# Editing a minibinder against a Desulfovibrio sensory transduction regulator

The target is a sensory transduction regulator from Desulfovibrio.

Target sequence: MTTEELQKILQTEGYIAHVDDDGDLTFKAQGRTLYMTLSEDDPTYLRIFTDLTVPADKADELAVLREGNRLECKLKCVKCMLLDQDEERYFIRVAIECFSDTEILEEEITRYIDIVCAAHFELGQTLLM

Starting binder: RRWNLRDPELQRAFVKEARKLGISEEDIEKILEALDDGDEEAALSYMTEEQQEALDAFFESLQ

Predicted structure:
Amino acid sequence: MTTEELQKILQTEGYIAHVDDDGDLTFKAQGRTLYMTLSEDDPTYLRIFTDLTVPADKADELAVLREGNRLECKLKCVKCMLLDQDEERYFIRVAIECFSDTEILEEEITRYIDIVCAAHFELGQTLLM
Amino acid sequence: RRWNLRDPELQRAFVKEARKLGISEEDIEKILEALDDGDEEAALSYMTEEQQEALDAFFESLQ
């Protein structure tokens, strides 16, 4: 697959998709900015993701890891990854990562996006409230 | 509110129908941003009355 093919699939489903200054495909869904990327080494490996930053005074590392694990057990296909942390915040990525092609993706893309958005919503509800 | 665009499926249907009515990609983005901000008047300013009526009729037909 190519980035152009992915953009066309998103457009067909009623998303407004752009290639940003870094060359990444981005679009809005359910009040969130999402990204869709292809692995440089393998253009059949797709990532759909959005990120959450949690201030360190809102949650600790254990809370982040427990909620991520809970969502991975509850929802299909989703990964909740603590990518980075410092004294001020935790940086978490909610993603679906899979091997795919244009035929599969034309059928499943909205379901994948909905799952990522649902996971991101619950993560924020638990960790920021 | 007017077209219940907080529902993800309805928002996608809005974008697809707006394209069919000839609203540009840029104007569709501005419409969605204005509606998200609660500024219905600004959102409607990017559309003709005919386009507004067509969208109203389309969404009514989805009942």

Every structure and binding outcome described here comes from computational prediction rather than measurement.

Candidate 1. What does E25L do in the binder's second helix? Prediction: binding is essentially unchanged. The glutamate hydrogen-bonds to target Q11, while leucine rests against that same residue, so packing may make up for the lost bond. The starting binder remains the best design so far.

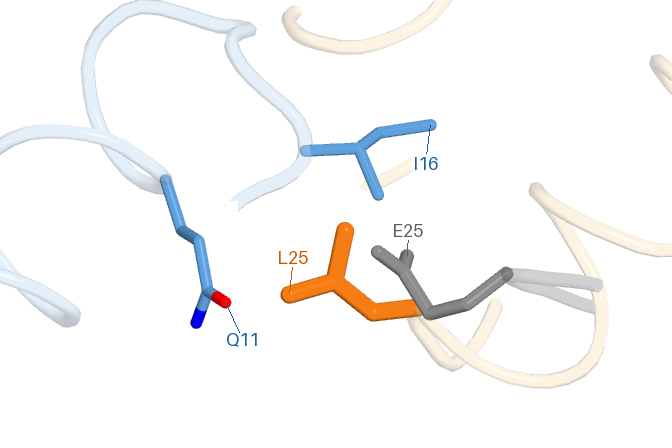
E25L beside target Q11 and I16, with the old side chain in gray, the new one in orange and target residues in blue. The close-ups each come from a single predicted structure, whose polar contacts are dashed; some don't hold up in repeat predictions, and the text doesn't count them.

Candidate 2. What about V15E in the first helix together with E25N? Prediction: affinity decreases sharply. Binder V15 originally sits against target G14 and I16, and E25 bonds to target Q11, but the edited binder cannot be placed reliably. A charge may be poorly tolerated on that nonpolar patch, although the two edits' effects cannot be separated.

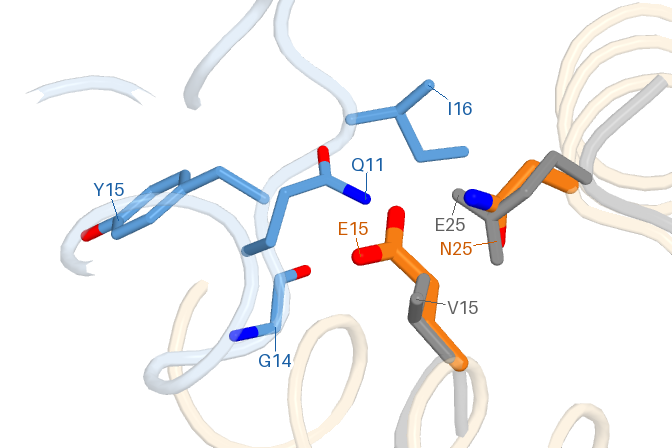
V15E and E25N, overlaid on the earlier design's pose, with target Q11, G14, Y15 and I16.

Candidate 3. How does R19Q, in the first helix, fare? Prediction: the edit is computed to be unfavorable. Arginine hydrogen-bonds to the backbone of target Q11 and Y15, and with glutamine the binder's position becomes uncertain. The shorter, neutral side chain may be unable to bridge those sites.

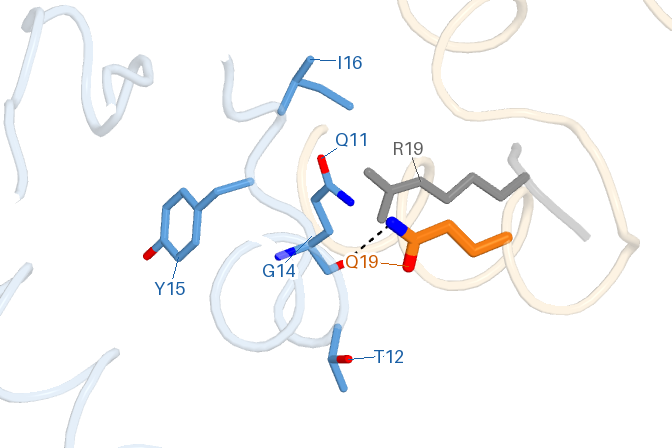
R19Q with target Q11, T12, G14, Y15 and I16.

Candidate 4. What happens when the second helix takes both E33D and D36F? Prediction: binding is improved. Neither original residue has a lasting contact with the target. Now binder D33 forms a salt bridge with target K28, and F36 lies against target Q30 and G31. Binder E29 also gains packing against target H18. This comparison cannot divide the credit, and both edits enter the best design so far.

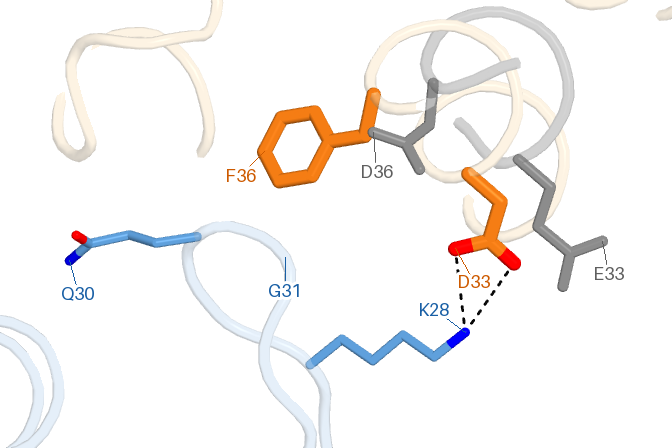
E33D and D36F with target K28, Q30 and G31.

Candidate 5. What comes of pairing R12K in the first helix with E29V in the second? Prediction: the pair is computed to be strongly unfavorable. Binder R12 lies across target E13, G14, Y15 and T110, forming a salt bridge with E13. Binder E29 touches target I16 and hydrogen-bonds to target H18. No dependable arrangement emerges after the edits. Lysine lacks arginine's broad, flat tip and valine's side chain cannot hydrogen-bond, so either could be responsible.

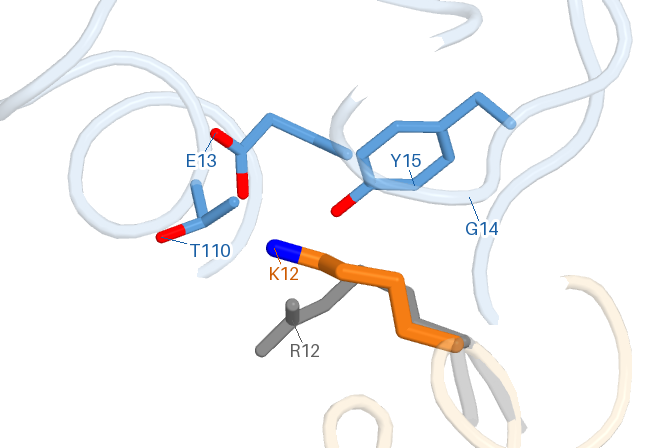
R12K, overlaid on the earlier design's pose, with target E13, G14, Y15 and T110.

Candidate 6. How does the first helix respond to K16N plus R19T? Prediction: binding is greatly reduced. Beforehand, binder K16 leans on target E13 and G14 while R19 bonds to the target backbone. Afterward, the model cannot settle on a complex. Both edits shorten a side chain and remove a positive charge, and candidate 3 suggests that losing R19 is at least part of the cost.

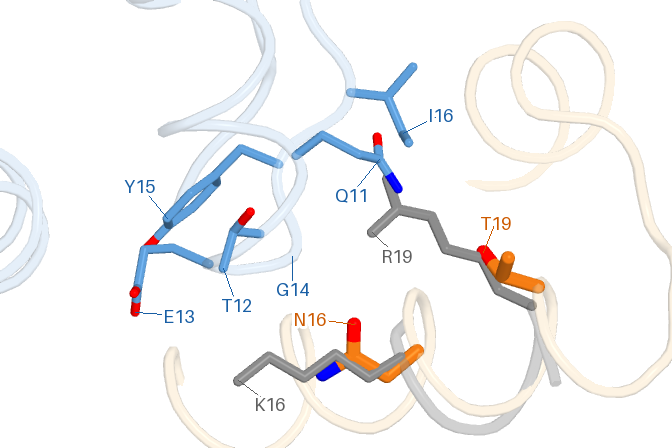
K16N and R19T beside the target stretch from Q11 to I16.

Candidate 7. Does K16R, which keeps the charge, make a difference? Prediction: affinity decreases. Lysine's packing against target E13 and G14 gives way to a hydrogen bond with the backbone of target E13. The fit of the lysine may be worth more than that bond, and the binder keeps K16.

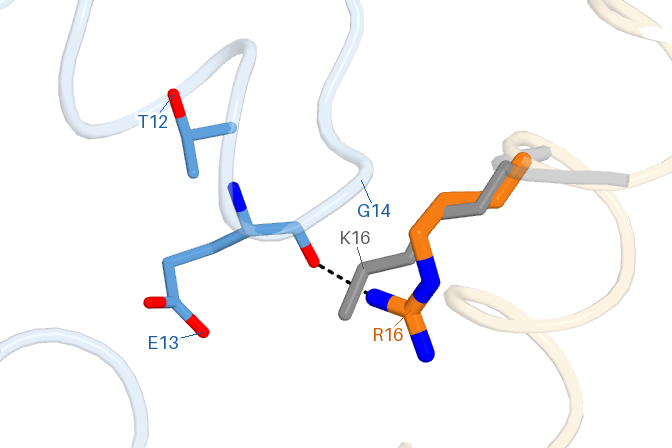
K16R with target T12, E13 and G14.

Candidate 8. What follows from shortening an acidic side chain with E25D? Prediction: affinity increases. Aspartate keeps the hydrogen bond to target Q11 and adds packing against target I16, which suggests a snugger fit. Elsewhere, binder R12 trades contacts with target E13 and G14 for a hydrogen bond to target Y15 and a salt bridge with target D114. E25D is carried forward.

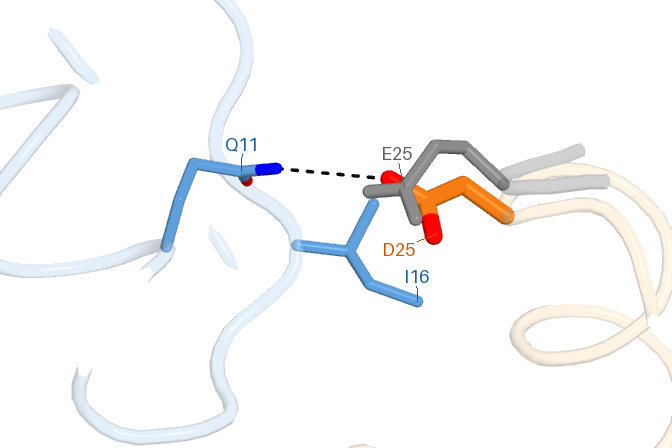
E25D with target Q11 and I16.

Candidate 9. How does R19Q behave now that the binder has D25, D33 and F36? Prediction: binding is strongly reduced. The bonds to the backbone of target Q11 and Y15 disappear, and glutamine only grazes target I16. Binder D25 also loses its bond to target Q11, and R12 loses both new polar contacts, so R19 may help position the wider interface.

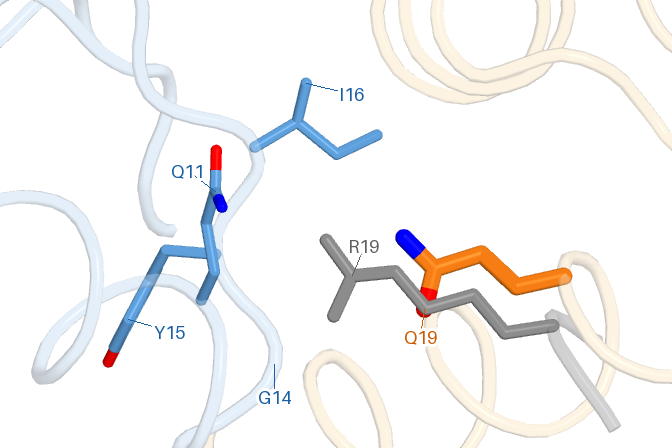
R19Q with target Q11, G14, Y15 and I16.

Candidate 10. What if the same position stays positive, with R19K? Prediction: this is computed to be highly unfavorable. Lysine hydrogen-bonds to target Q11 but does not reproduce arginine's backbone bonds, and binder D25 loses its own bond to that residue. Charge alone seems insufficient. Arginine's forked guanidinium group can donate hydrogen bonds across a wider span than lysine's single amine.

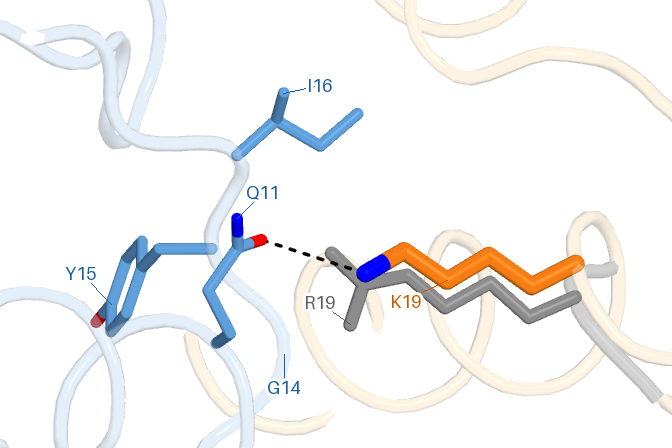
R19K with target Q11, G14, Y15 and I16.

Candidate 11. What does F36I do in the second helix? Prediction: binding is about the same. Phenylalanine covers target Q30 and G31, whereas isoleucine makes no persistent contact. Binder Q11 loses a bond to the backbone of target Q30, while binder R12 regains its salt bridge with target E13. Either such shifts cancel or the ring contributes little. The best design so far keeps F36.

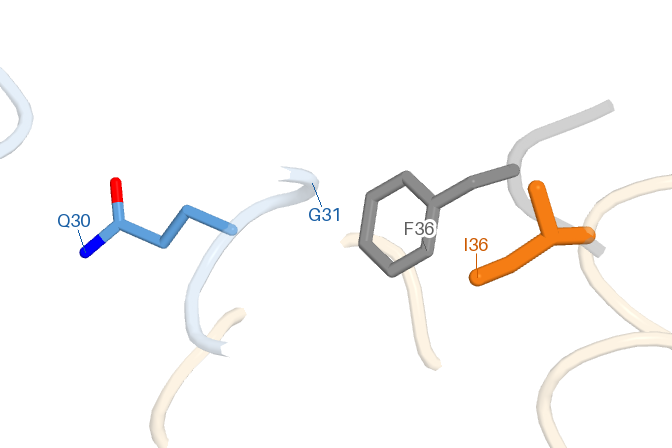
F36I with target Q30 and G31.

Candidate 12. How does a small amide, introduced by R19N, compare with arginine? Prediction: affinity decreases steeply. The binder no longer has a well-defined placement. Asparagine can donate hydrogen bonds, but it is probably too short to reach the backbone of target Q11 and Y15.

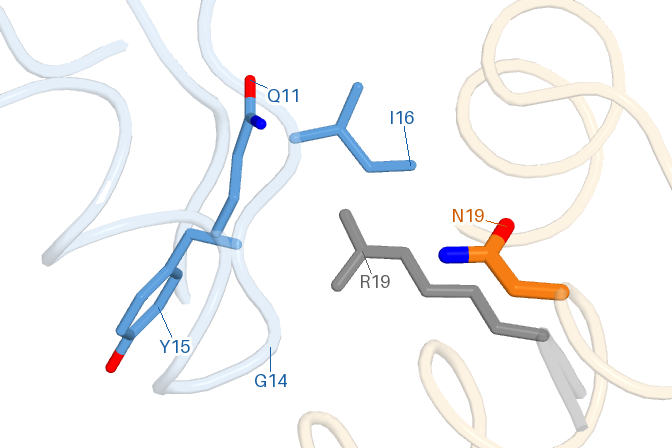
R19N with target Q11, G14, Y15 and I16.

Candidate 13. And a long, flexible side chain, introduced by R19M? Prediction: binding is greatly reduced. The complex is again too uncertain to read contacts from. Methionine has much of arginine's length but no donor for the target backbone, which suggests that reach must come with hydrogen bonding.

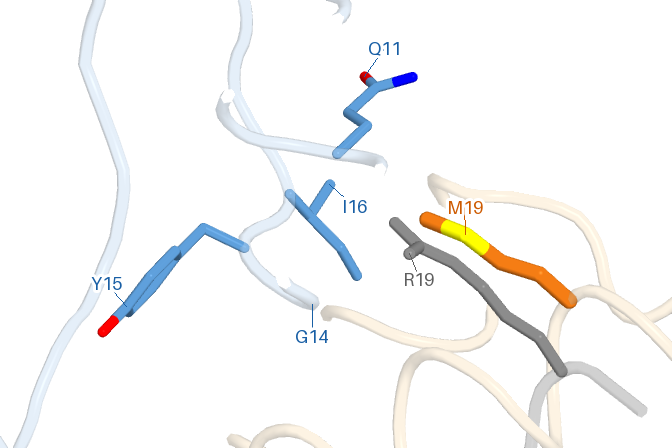
R19M with target Q11, G14, Y15 and I16.

Candidate 14. What happens when F36A leaves just a methyl group? Prediction: the edit is computed to be favorable. Packing against target Q30 and G31 disappears, as does the contact between binder P8 and target D114. Binder R12 gives up its bond to target Y15 and returns to target E13 with packing, a backbone bond and a salt bridge. Isoleucine produces similar shifts without a gain, so the contacts do not explain alanine's advantage. A36 joins the best design so far.

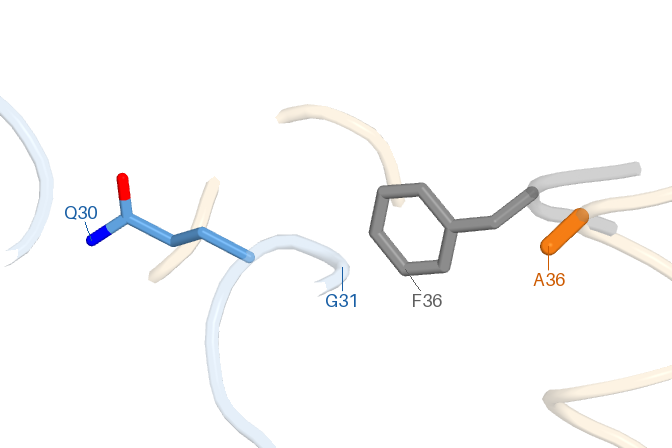
F36A with target Q30 and G31.

Candidate 15. Does removing the neighboring charge with D37A matter? Prediction: affinity stays roughly level. Neither aspartate nor alanine steadily touches the target from this second-helix position, which probably explains the indifference. The binder retains D37.

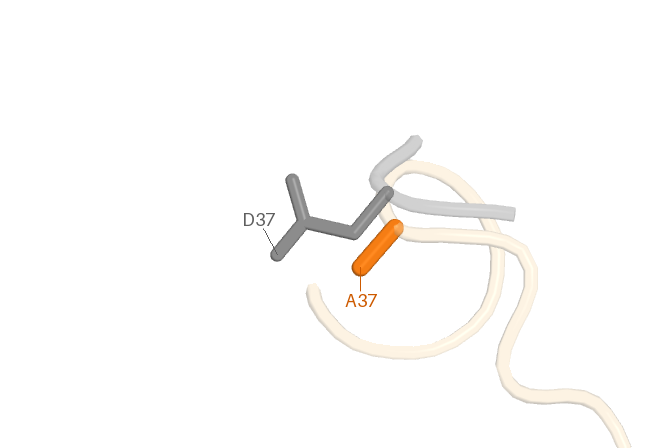
D37A, with no target residue near enough to be drawn.

Candidate 16. What does R19Q do in the binder carrying A36? Prediction: it is computed to be strongly unfavorable. Arginine here bonds to target Q11 in addition to holding the backbone of target Q11 and Y15. Glutamine merely brushes target I16, and binder D25 again loses its hydrogen bond. The apparent need for arginine persists across these backgrounds.

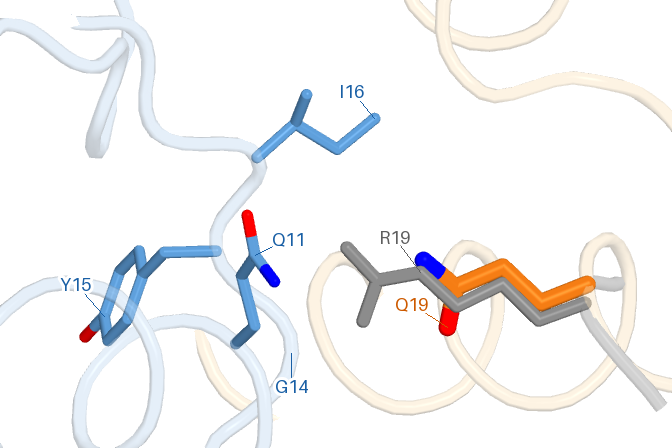
R19Q with target Q11, G14, Y15 and I16.

Candidate 17. What if D25E restores the starting residue? Prediction: binding is sharply reduced. Glutamate still hydrogen-bonds to target Q11 but gives up the packing against target I16, while binder R19 gains some against target Q11. This supports a preference for the shorter acid, though the modest contact changes do not fully account for so large a drop. D25 stays in the binder.

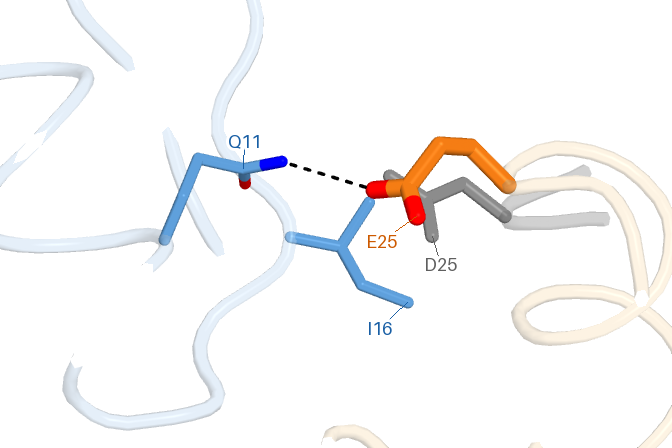
D25E with target Q11 and I16.

Candidate 18. How does a branched, nonpolar residue fare in R19I? Prediction: affinity decreases greatly. Isoleucine rests against target Q11 but makes none of arginine's hydrogen bonds. Packing is also lost between binder R12 and target E13, and between binder K16 and target G14. Nonpolar contact appears a poor substitute, and R19 is kept.

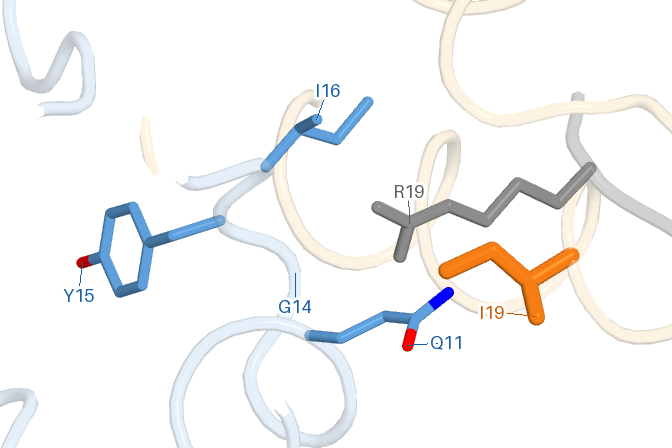
R19I with target Q11, G14, Y15 and I16.

Candidate 19. What does Q11E do in the binder's first helix? Prediction: binding is improved. The binder's glutamine only skims target Q30, whereas glutamate hydrogen-bonds to that loop residue's backbone. A carboxylate is a strong acceptor for a backbone NH, which may explain the gain. Binder P8 also regains contact with target D114, while R12 loses packing against target E13. Q11E is adopted.

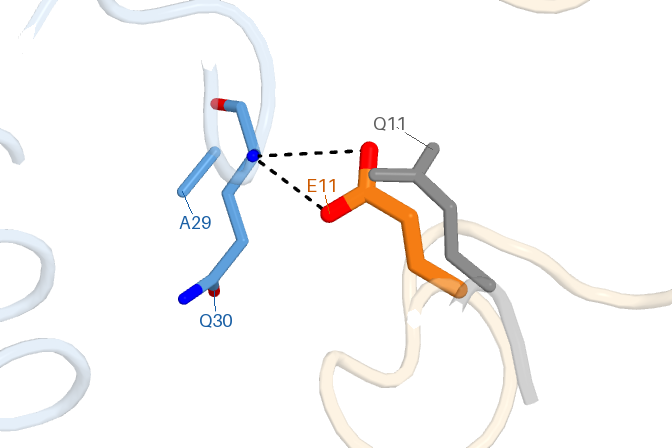
Binder edit Q11E with target A29 and Q30.

The best design overall is candidate 19, which differs from the start by Q11E, E25D, E33D and D36A. Its predicted binding is greatly improved, and its interface is modelled with confidence.

Final binder: RRWNLRDPELERAFVKEARKLGISDEDIEKILDALADGDEEAALSYMTEEQQEALDAFFESLQ

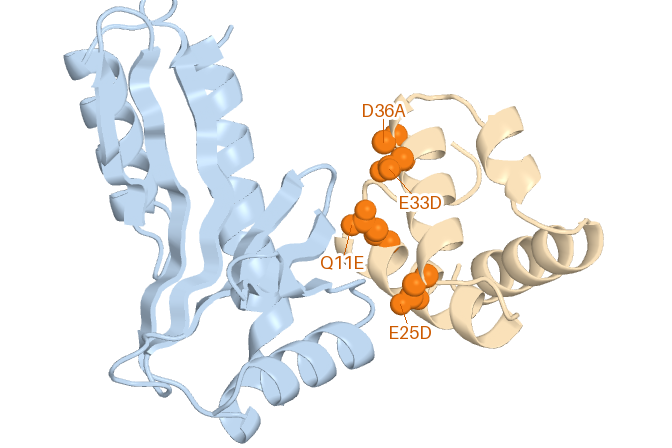
The whole final complex, with the target in pale blue, the binder in pale orange and side chains that differ from the start as orange spheres.

So what does this target want from a binder? The predictions favor two helices that engage the target stretch from Q11 to I16. The clearest preference is arginine at binder position 19, bonding to the backbone of target Q11 and Y15. Glutamine, lysine, asparagine, methionine and isoleucine each reduce predicted binding. At binder position 25, the short aspartate is favored, touching both target Q11 and I16. At position 16, lysine against target E13 and G14 is preferred to arginine.

Around these, the predictions favor glutamate at binder position 11 for the backbone of target Q30. Binder D33 pairs with target K28, although its contribution is never isolated. Nonpolar binder residues V15 and I28 cover target I16, R12 lies on target G14, Y15 and T110, and E29 bonds to target H18. Keeping binder R12, V15 and E29 is prudent, with the caveat that the evidence comes from paired edits.

At binder position 36, a small alanine is favored over bulkier nonpolar residues, and position 37 accepts either aspartate or alanine. Above all, the predictions argue against replacing binder R19 or lengthening D25 to glutamate, even when the edit preserves the charge.